Mutating an antibody Fv against a DUF3024 protein

The target was a DUF3024 domain-containing protein from Actinomycetes.

Target sequence: MGGVLLPETDLRRIAAYCGEKWPVRFADEVRAEHHVRGRHVTICETRAPWDGEGDWTHQPLAQLRYVPEERRWTLHWPDRNSRWHEYREGTVFSGSAAELLAEIDEDPTSIFWG

Starting design: VH: EVKLEESGGGLVQPGGSMKLSCAASGFNIGSVFIDWVRQSPEKGLEWVAEIAPESDGSAIHYAESVKGRFTVSRDDSKSSVYLQMNSLRAEDTGIYYCSGMNMIYWGQGTLVTVSA VL: QVVLTQSPGIMSASPGEKVTITCSASSSISVSYWFQQKPGTSPKLWIYSTSNLHSGVPARFRGSGSGTSYSLTISRMEAEDAATYYCQQRYDYPLTFGGGTKLEIK

The two are predicted to dock like this:
Amino acid sequence: MGGVLLPETDLRRIAAYCGEKWPVRFADEVRAEHHVRGRHVTICETRAPWDGEGDWTHQPLAQLRYVPEERRWTLHWPDRNSRWHEYREGTVFSGSAAELLAEIDEDPTSIFWG
Amino acid sequence: EVKLEESGGGLVQPGGSMKLSCAASGFNIGSVFIDWVRQSPEKGLEWVAEIAPESDGSAIHYAESVKGRFTVSRDDSKSSVYLQMNSLRAEDTGIYYCSGMNMIYWGQGTLVTVSA
Amino acid sequence: QVVLTQSPGIMSASPGEKVTITCSASSSISVSYWFQQKPGTSPKLWIYSTSNLHSGVPARFRGSGSGTSYSLTISRMEAEDAATYYCQQRYDYPLTFGGGTKLEIK
């Protein structure tokens, strides 16, 4: 499950995508984060609490899974029950991190950002 | 609102058993990793065990120090993860946390004291 | 097993001082994580994926590093930053934490 280093340049691309997703003026209301565990990188939307009390919300919306043998990523989406499914319905569903980030951002099926 | 709450800690003698519960609300407990982490003054934070999401086959991993003695399980209908601890030793004493959603959410912890 | 060694174990800083806490891994890891913990409370995720501040973390914090060498930096110490900081790796099982760095305010 672990023990495979992820490409540094791909991690930087994912971090940059998340950091640039929302204009800076909204940073106190909504952000995108990415979280690495083993070969999985999960992109999440976080939102400030409605009334200013409590913790920011955390909503996973996309997951990239690295395939080291092929040096490629696959893309996954969460259903309404937060179960992950392989994304196969869009224009691009496996490839480089850059290609998959572009697919997530374009969101042609509206399943990532909506 | 996402929340995790541990329960079931207390005082137990060496060689005894105890079952901890981690109740989740606000998310599907089977869709994330749930990790048990314990804390003591001597060792600080120590990862104990993990159950993976259903999408990863609900794989379970244990720290070597607890393997064979501790068992993790998940009950989706009760939105709970459990840590069954057997053959307890003094060095198992500590505060036990469950954490989830990329270790963003942590419960308040439950104290386990193993003492004669 | 990847062993994380934090340095220093304890340190003090006056308000406004720059603080640097280090975490050395026994073998390469992809990214590091940092947690802040205050007495009587659960750990809080502070820095994720080496250099990214978790939502709500003050901008004076910075994470950096690669390979086996990672650090947490506070550009200007504030009283509220007094806490224990733990680094963590999720590269390989078992997941491991550093031994912690207790940061005190002077």
């Amino acid at each position: 499950m672990g023990g495979v280093l992820l490409p540094e340049t791909d991690l930087r691309r994912i971090a940059a995508y998340c950091g640039e997703k929302w204009p800076v003026r909204f940073a106190d209301e909504v952000r995108a984060e990415h979280h690495v565990r083993g070969r999985h990188v999960t992109i999440c939307e976080t939102r400030a609490p409605w009334d200013g009390e409590g913790d920011w919300t955390h909503q996973p919306l996309a997951q990239l899974r690295y395939v080291p043998e092929e040096r490629r990523w696959t893309l996954h989406w969460p259903d309404r029950n937060s179960r992950w499914h392989e994304y196969r319905e869009g224009t691009v569903f496996s490839g480089s991190a850059a290609e998959l980030l572009a697919e997530i951002d374009e969101d042609p099926t509206s399943i990532f950002w909506g | 609102e996402v929340k995790l709450e541990e329960s079931g800690g207390g005082l137990v003698q060496p060689g005894g058993s105890m079952k901890l519960s981690c109740a989740a609300s606000g998310f599907n407990i089977g869709s994330v990793f749930i990790d048990w982490v314990r804390q003591s003054p001597e060792k600080g934070l120590e990862w104990v065990a993990e159950i993976a999401p259903e999408s990863d086959g609900s794989a379970i991993h244990y720290a070597e120090s607890v393997k064979g003695r501790f068992t993790v399980s998940r009950d989706d209908s009760k939105s709970s993860v459990y840590l069954q601890m057997n053959s307890l030793r003094a060095e198992d004493t500590g505060i036990y946390y469950c954490s989830g959603m990329n270790m963003i959410y942590w419960g308040q912890g439950t104290l386990v004291t193993v003492s004669a | 097993q990847v062993v994380l060694t934090q340095s220093p174990g304890i340190m003090s800083a006056s308000p406004g001082e720059k603080v640097t806490i280090t975490c050395s891994a026994s073998s390469s890891i992809s990214v590091s994580y940092w947690f802040q913990q205050k007495p009587g409370t659960s750990p809080k995720l502070w820095i994720y994926s080496t250099s990214n501040l978790h939502s709500g973390v003050p901008a004076r914090f910075r994470g950096s590093g690669s390979g086996t060498s990672y650090s947490l930096t506070i550009s200007r110490m504030e009283a509220e930053d007094a806490a224990t900081y733990y680094c963590q790796q999720r590269y390989d099982y078992p997941l491991t934490f550093g031994g912690g760095t207790k940061l005190e305010i002077k």

All structures and outcomes here were computed, and none was measured in an experiment. H: and L: mark the antibody's heavy and light chains, residues without a prefix belong to the target, and numbering runs sequentially along each chain.

In the starting model, H:Asp35 and H:Glu50 formed salt bridges with the target's Arg37, while H:Phe33 lay against it. Heavy-chain loops also reached Asn81, Ser82 and Arg83, and CDR-H3 rested on His35, His58 and Pro60. The light chain covered the target's N-terminal loop from Gly3 to Leu6 and its strand from Glu33 to Val36. Each new design was built on the best design so far and compared with it.

1. Under H:p.Asn102Asp, the predicted interface became stronger. This CDR-H3 residue lay against His35 both as an amide and as an acid, while H:Ser55 picked up a contact with Trp84 elsewhere. The local contacts did not explain the gain. The mutation was carried forward.

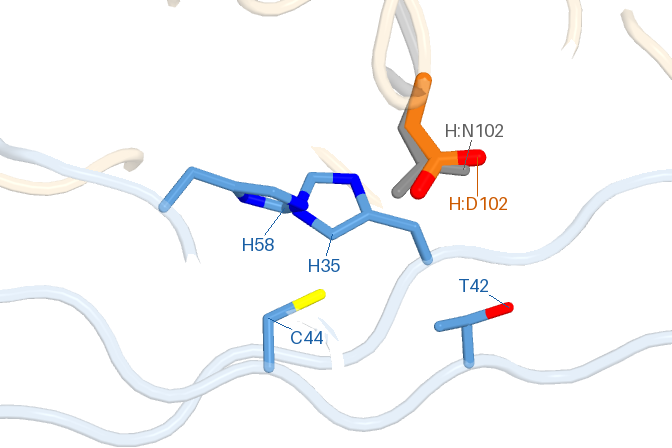
H:p.Asn102Asp near His35, Thr42, Cys44 and His58, with the old side chain in gray, the new one in orange and target residues in blue. Each close-up shows one of several predicted models, with close polar atoms joined by dashes; a bond that most other predictions lack is treated as absent in the text.

2. Introducing H:p.Ser31Glu + H:p.Ser55Gly + L:p.Tyr91Asn + L:p.Leu95His lowered predicted binding. The new glutamate formed a salt bridge with Arg83, but H:Gly55 let go of Trp84, L:His95 lost the leucine's contact with Met1, and L:Asn91 only grazed the Gly3 to Leu5 stretch that tyrosine had covered. The lost packing may have outweighed the new charge pair, and the set was dropped.

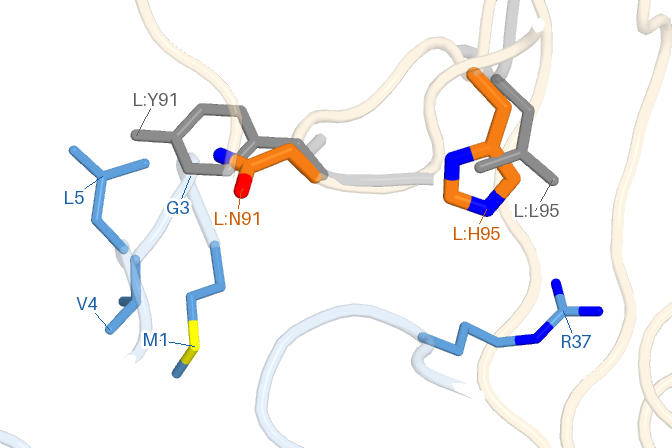
L:p.Tyr91Asn + L:p.Leu95His with the target's Met1, Gly3, Val4, Leu5 and Arg37.

3. In the L:p.Tyr91Arg variant, the modelled interaction was disfavoured. Tyrosine at this CDR-L3 position had lain across Gly3, Val4 and Leu5 and hydrogen-bonded to the Gly3 backbone, whereas arginine kept only the Leu5 contact. A flat ring probably suited this nonpolar stretch better than a flexible, charged chain. Tyrosine stayed.

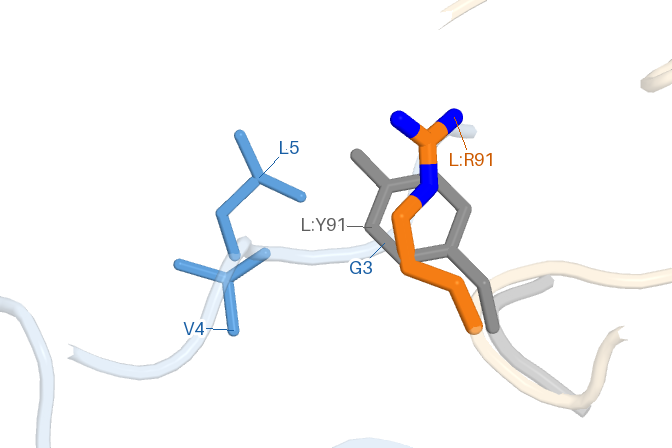
L:p.Tyr91Arg beside the target's Gly3, Val4 and Leu5.

4. Under H:p.Asp102Pro + H:p.Met103Arg, the computed interface became much weaker. The aspartate had touched His35 and the methionine had brushed Arg37, but the variant could not be placed reliably on the target, so its contacts were unknown. Proline may have distorted CDR-H3, or the added arginine may have repelled Arg37. Neither was kept.

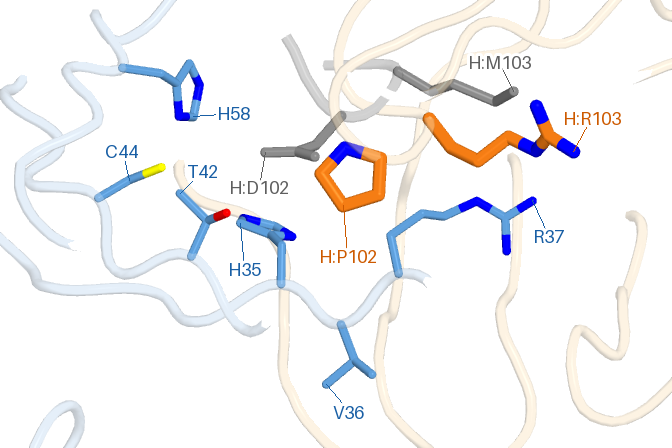
H:p.Asp102Pro + H:p.Met103Arg with target residues including His35, Val36, Arg37 and His58.

5. Introducing H:p.Asp102Ala left predicted binding essentially intact. Alanine still rested on His35. Elsewhere, the H:Ser55 contact with Trp84 and a salt bridge from H:Asp56 to Arg65 disappeared, as did a close approach between the positive charges of L:Arg90 and Arg37. A negative charge at H:102 thus seemed dispensable at this stage, but with no gain on offer, aspartate remained.

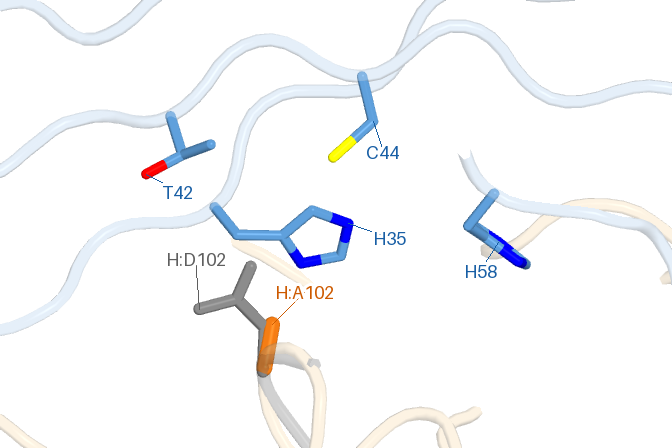
H:p.Asp102Ala among the target's His35, Thr42, Cys44 and His58.

6. With H:p.Ser31Thr, interaction with the target was predicted to be disfavoured. Both side chains touched Ser82, but nearby H:Asn28 lost its hydrogen bond to the Asn81 backbone. Threonine's extra methyl group may have nudged CDR-H1 out of a close fit, and serine was retained.

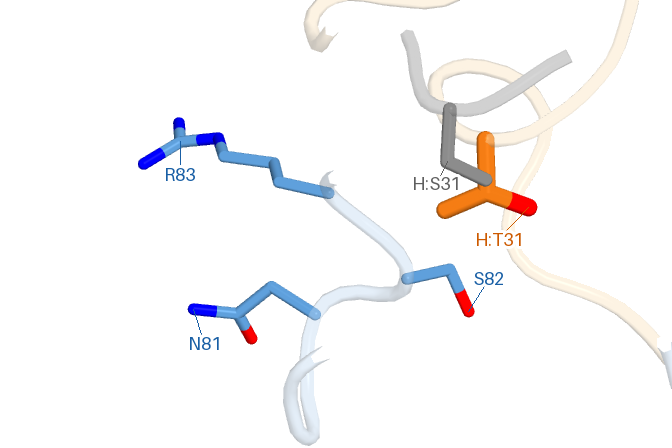
H:p.Ser31Thr next to the target's Asn81, Ser82 and Arg83.

7. Under H:p.Phe33Thr, the modelled interface became much stronger. The smaller CDR-H1 side chain still met Arg37, and L:Arg90 now lay against that arginine too, although L:Ser49 lost a hydrogen bond to the His34 backbone. Replacing a bulky ring with a small polar group plausibly gave Arg37 more room among its acidic partners. This became the best design so far.

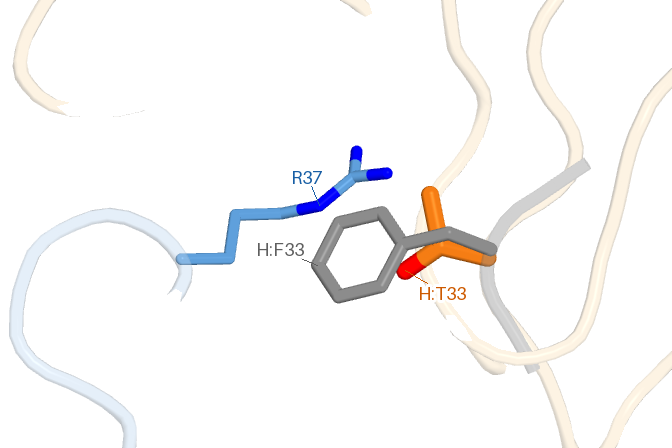
H:p.Phe33Thr beside the target's Arg37.

8. Introducing L:p.Tyr33Leu + L:p.Arg90Gln raised predicted binding. Leucine gave up the tyrosine's packing and backbone hydrogen bond at Val36. Glutamine, in CDR-L3, preserved the contact with Arg37 and the main-chain hydrogen bond to Gly38. Meanwhile, H:Asp102 left His35 to form a salt bridge with Arg37. Removing a positive charge beside that arginine was the likelier benefit, though neither mutation was tested alone. Both were carried forward.

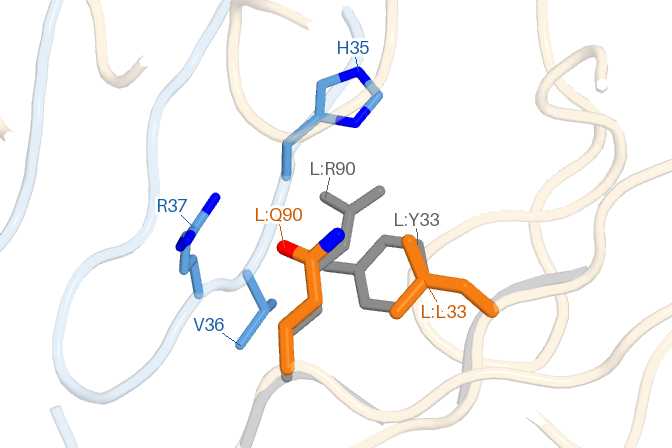
L:p.Tyr33Leu + L:p.Arg90Gln along the target's His35, Val36 and Arg37.

9. In the H:p.Ala52Ser variant, the computed interaction was essentially unaffected. Neither residue at this CDR-H2 position made a lasting contact with the target, so the added hydroxyl apparently had no partner across the interface. Alanine stayed.

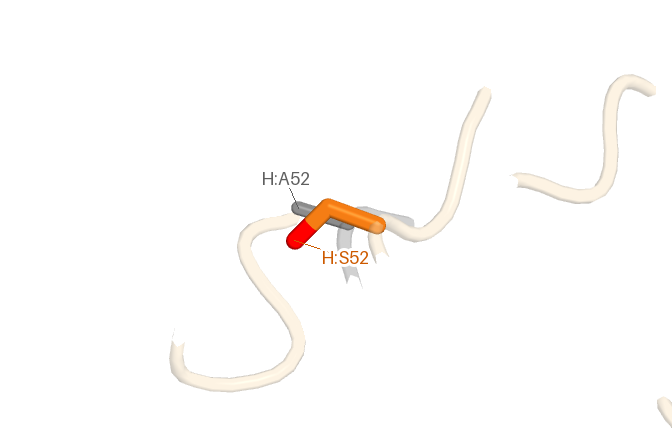
H:p.Ala52Ser, with no target residue near enough to be drawn.

10. Under L:p.Ser28Asp, the predicted interface became neither clearly stronger nor weaker. Serine and aspartate both touched Leu5 from CDR-L1, and the new charge gained no salt bridge, which may be why it mattered so little. The mutation was not kept.

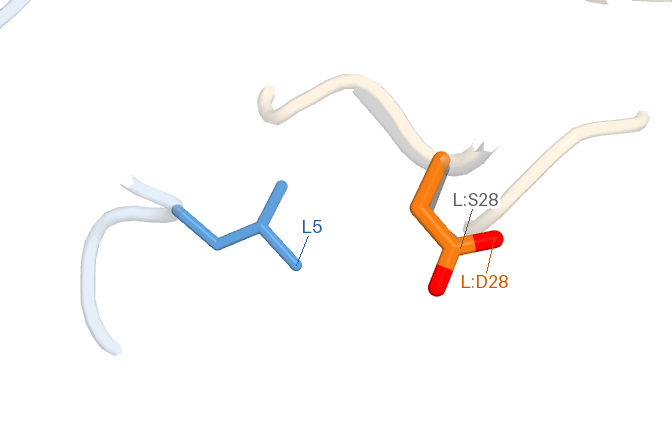
L:p.Ser28Asp beside the target's Leu5.

11. Introducing H:p.Gly30Phe + L:p.Ser30Asn + L:p.Leu33Tyr + L:p.Tyr93Val raised modelled binding. L:Asn30 kept the serine's hydrogen bond to the Leu6 backbone, added one to Glu8 and nestled against Leu5, Leu6 and Leu11. The restored L:Tyr33 regained its bond to the Val36 backbone. H:Phe30, like the glycine before it, made no stable contact, and L:Val93 lost the tyrosine's contact with Met1. The two CDR-L1 mutations offered the most plausible explanation, but their effects were not isolated. All four were carried forward.

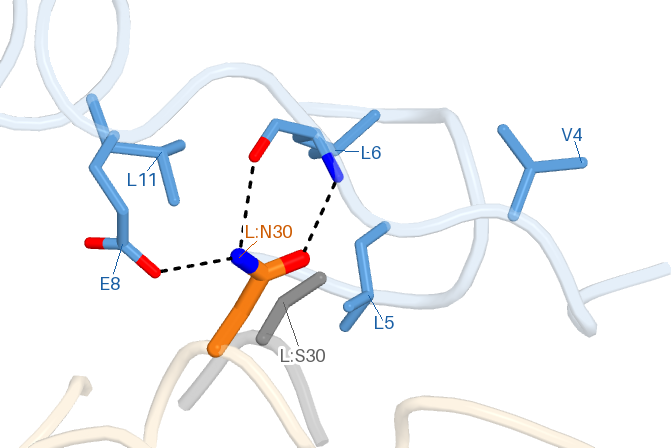
L:p.Ser30Asn with the target's Val4, Leu5, Leu6, Glu8 and Leu11.

12. With L:p.Ser28Trp + L:p.Ser55Tyr + L:p.Gln90Tyr + L:p.Asp92His, the predicted interaction was strongly disfavoured. L:Trp28 and L:Tyr90 kept their predecessors' contacts, and L:Tyr55 reached beyond Trp56 to Asp55 and His58. L:His92, however, lost the aspartate's hold on Gly2 and Gly3, including a backbone hydrogen bond. That loss, or the strain of fitting several large rings, could have been responsible. The set was discarded.

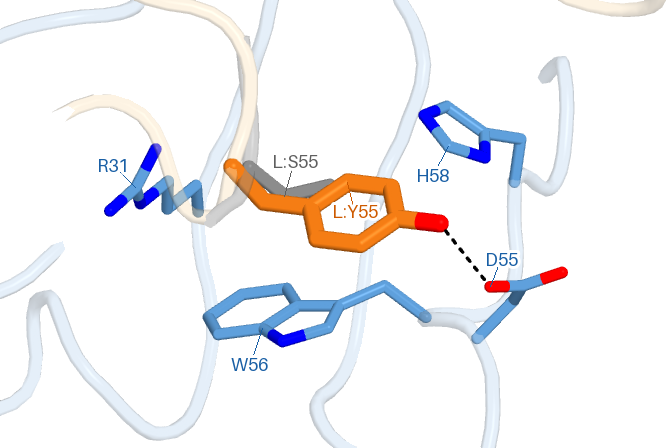
L:p.Ser55Tyr near the target's Arg31, Asp55, Trp56 and His58.

13. Under H:p.Thr33Phe + H:p.Ser58Gly + H:p.Ile104Thr + L:p.Ile29Val, the computed interface became much weaker. Phenylalanine returned to Arg37, reversing the mutation that had helped on its own in design 7, which made it a likely contributor. H:Thr104 also lost the isoleucine's contact with His35 while keeping His58. The other two positions had little or no contact before or after. None of these mutations was kept.

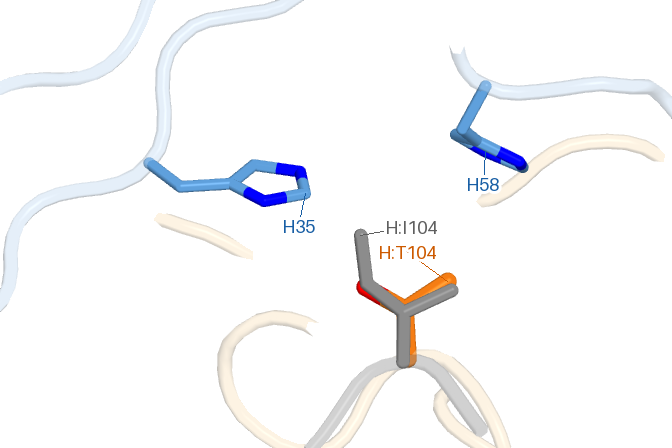
H:p.Ile104Thr with the target's His35 and His58.

14. Introducing H:p.Ser31Lys + H:p.Tyr105Ala sharply lowered predicted binding. Lysine kept the Ser82 contact and bonded to the Asn81 backbone, but H:Asn28 lost its own bond there. Alanine removed only a glancing contact with His58, yet H:Met101 also came away from Pro60 and H:Asp102 stopped packing against Arg37. The tyrosine may have braced CDR-H3, although the two effects could not be separated. Both mutations were dropped.

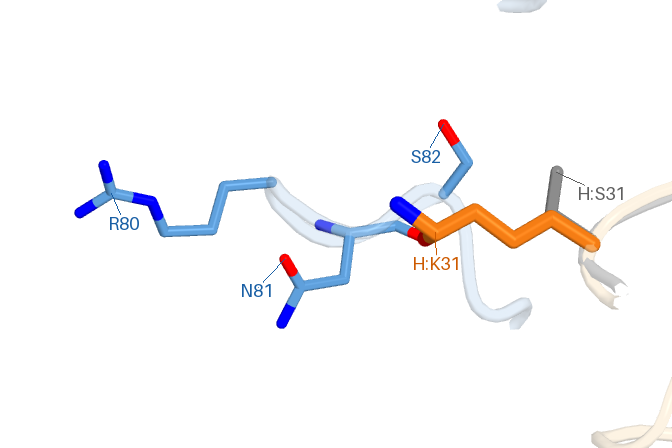
H:p.Ser31Lys near the target's Arg80, Asn81 and Ser82.

15. In the H:p.Ser31Pro + H:p.Asp35Asn + H:p.Glu50Leu + L:p.Asn30Arg variant, the modelled interaction was strongly disfavoured. No trustworthy arrangement of the complex emerged, so only the old contacts could be read. The mutations removed two acids that had paired with Arg37, the serine against Ser82 and the asparagine bonded to Leu6 and Glu8. Losing the salt bridges was a plausible but unproven cause. The best design so far stood.

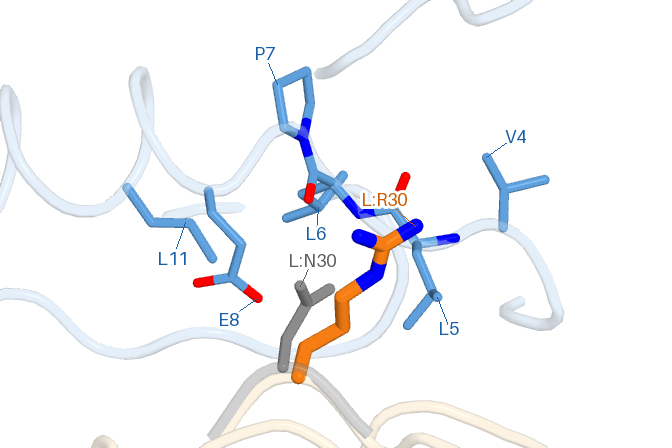
L:p.Asn30Arg laid onto the earlier design's pose, with the target's Val4 to Glu8 and Leu11.

16. Under L:p.Asn30Tyr + L:p.Leu95Phe, the predicted interface became much weaker. Tyrosine still touched Leu5, Leu6 and Leu11 but made neither of the asparagine's hydrogen bonds. L:Phe95 pressed against Arg37, which leucine had only brushed, and H:Thr33 lost its contact there. Missing hydrogen bonds and crowding around Arg37 could each have contributed. The pair was not kept.

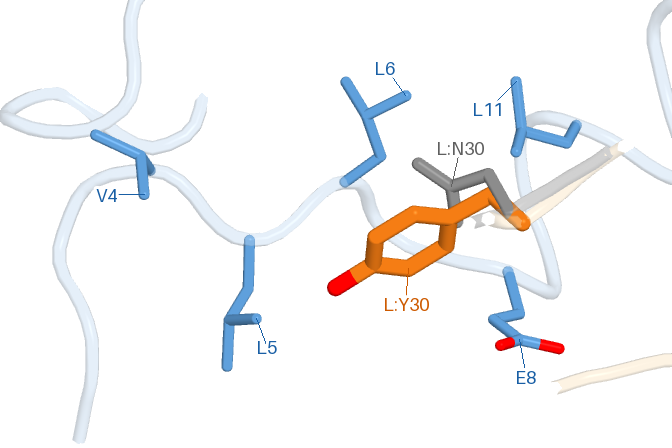
L:p.Asn30Tyr with the target's Val4, Leu5, Leu6, Glu8 and Leu11.

The best design overall was design 11, which had a confidently modelled interface and was predicted to bind much better than the starting design. Its net mutations were H:p.Gly30Phe + H:p.Phe33Thr + H:p.Asn102Asp + L:p.Ser30Asn + L:p.Arg90Gln + L:p.Tyr93Val.

Final design: VH: EVKLEESGGGLVQPGGSMKLSCAASGFNIFSVTIDWVRQSPEKGLEWVAEIAPESDGSAIHYAESVKGRFTVSRDDSKSSVYLQMNSLRAEDTGIYYCSGMDMIYWGQGTLVTVSA VL: QVVLTQSPGIMSASPGEKVTITCSASSSINVSYWFQQKPGTSPKLWIYSTSNLHSGVPARFRGSGSGTSYSLTISRMEAEDAATYYCQQQYDVPLTFGGGTKLEIK

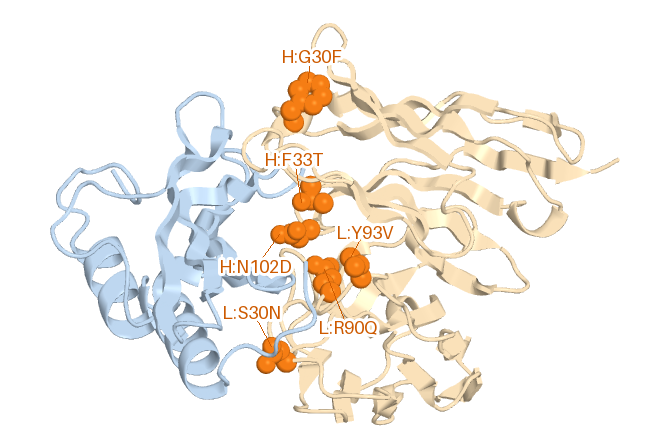
The whole final complex, with the target in pale blue, the binder in pale orange and side chains that differ from the start as orange spheres.

Above all, the predictions favoured an acidic, uncrowded pocket for the target's Arg37. H:Asp35, H:Glu50 and H:Asp102 supplied the salt bridges, with small H:Thr33 and neutral L:Gln90 alongside. Threonine had the clearest support, as its large gain came from a single mutation. Along the target's N-terminal segment, the favoured residues combined packing with hydrogen bonds to its backbone: aromatic L:Tyr91 and the short, polar L:Asn30 and L:Asp92. Elsewhere, the best model kept a small serine at H:31 against Ser82, acids at H:54 and H:56 facing Arg83 and Arg65, and hydrophobic H:Met101 and H:Ile104 over Pro60, His35 and His58.

The predictions argued against phenylalanine at H:33, arginine at L:91 and even the modest extra bulk of threonine at H:31. With less certainty, because the mutations came in groups, they also favoured keeping the acids around Arg37, adding no rings or positive charges near it, and avoiding large side chains at L:30.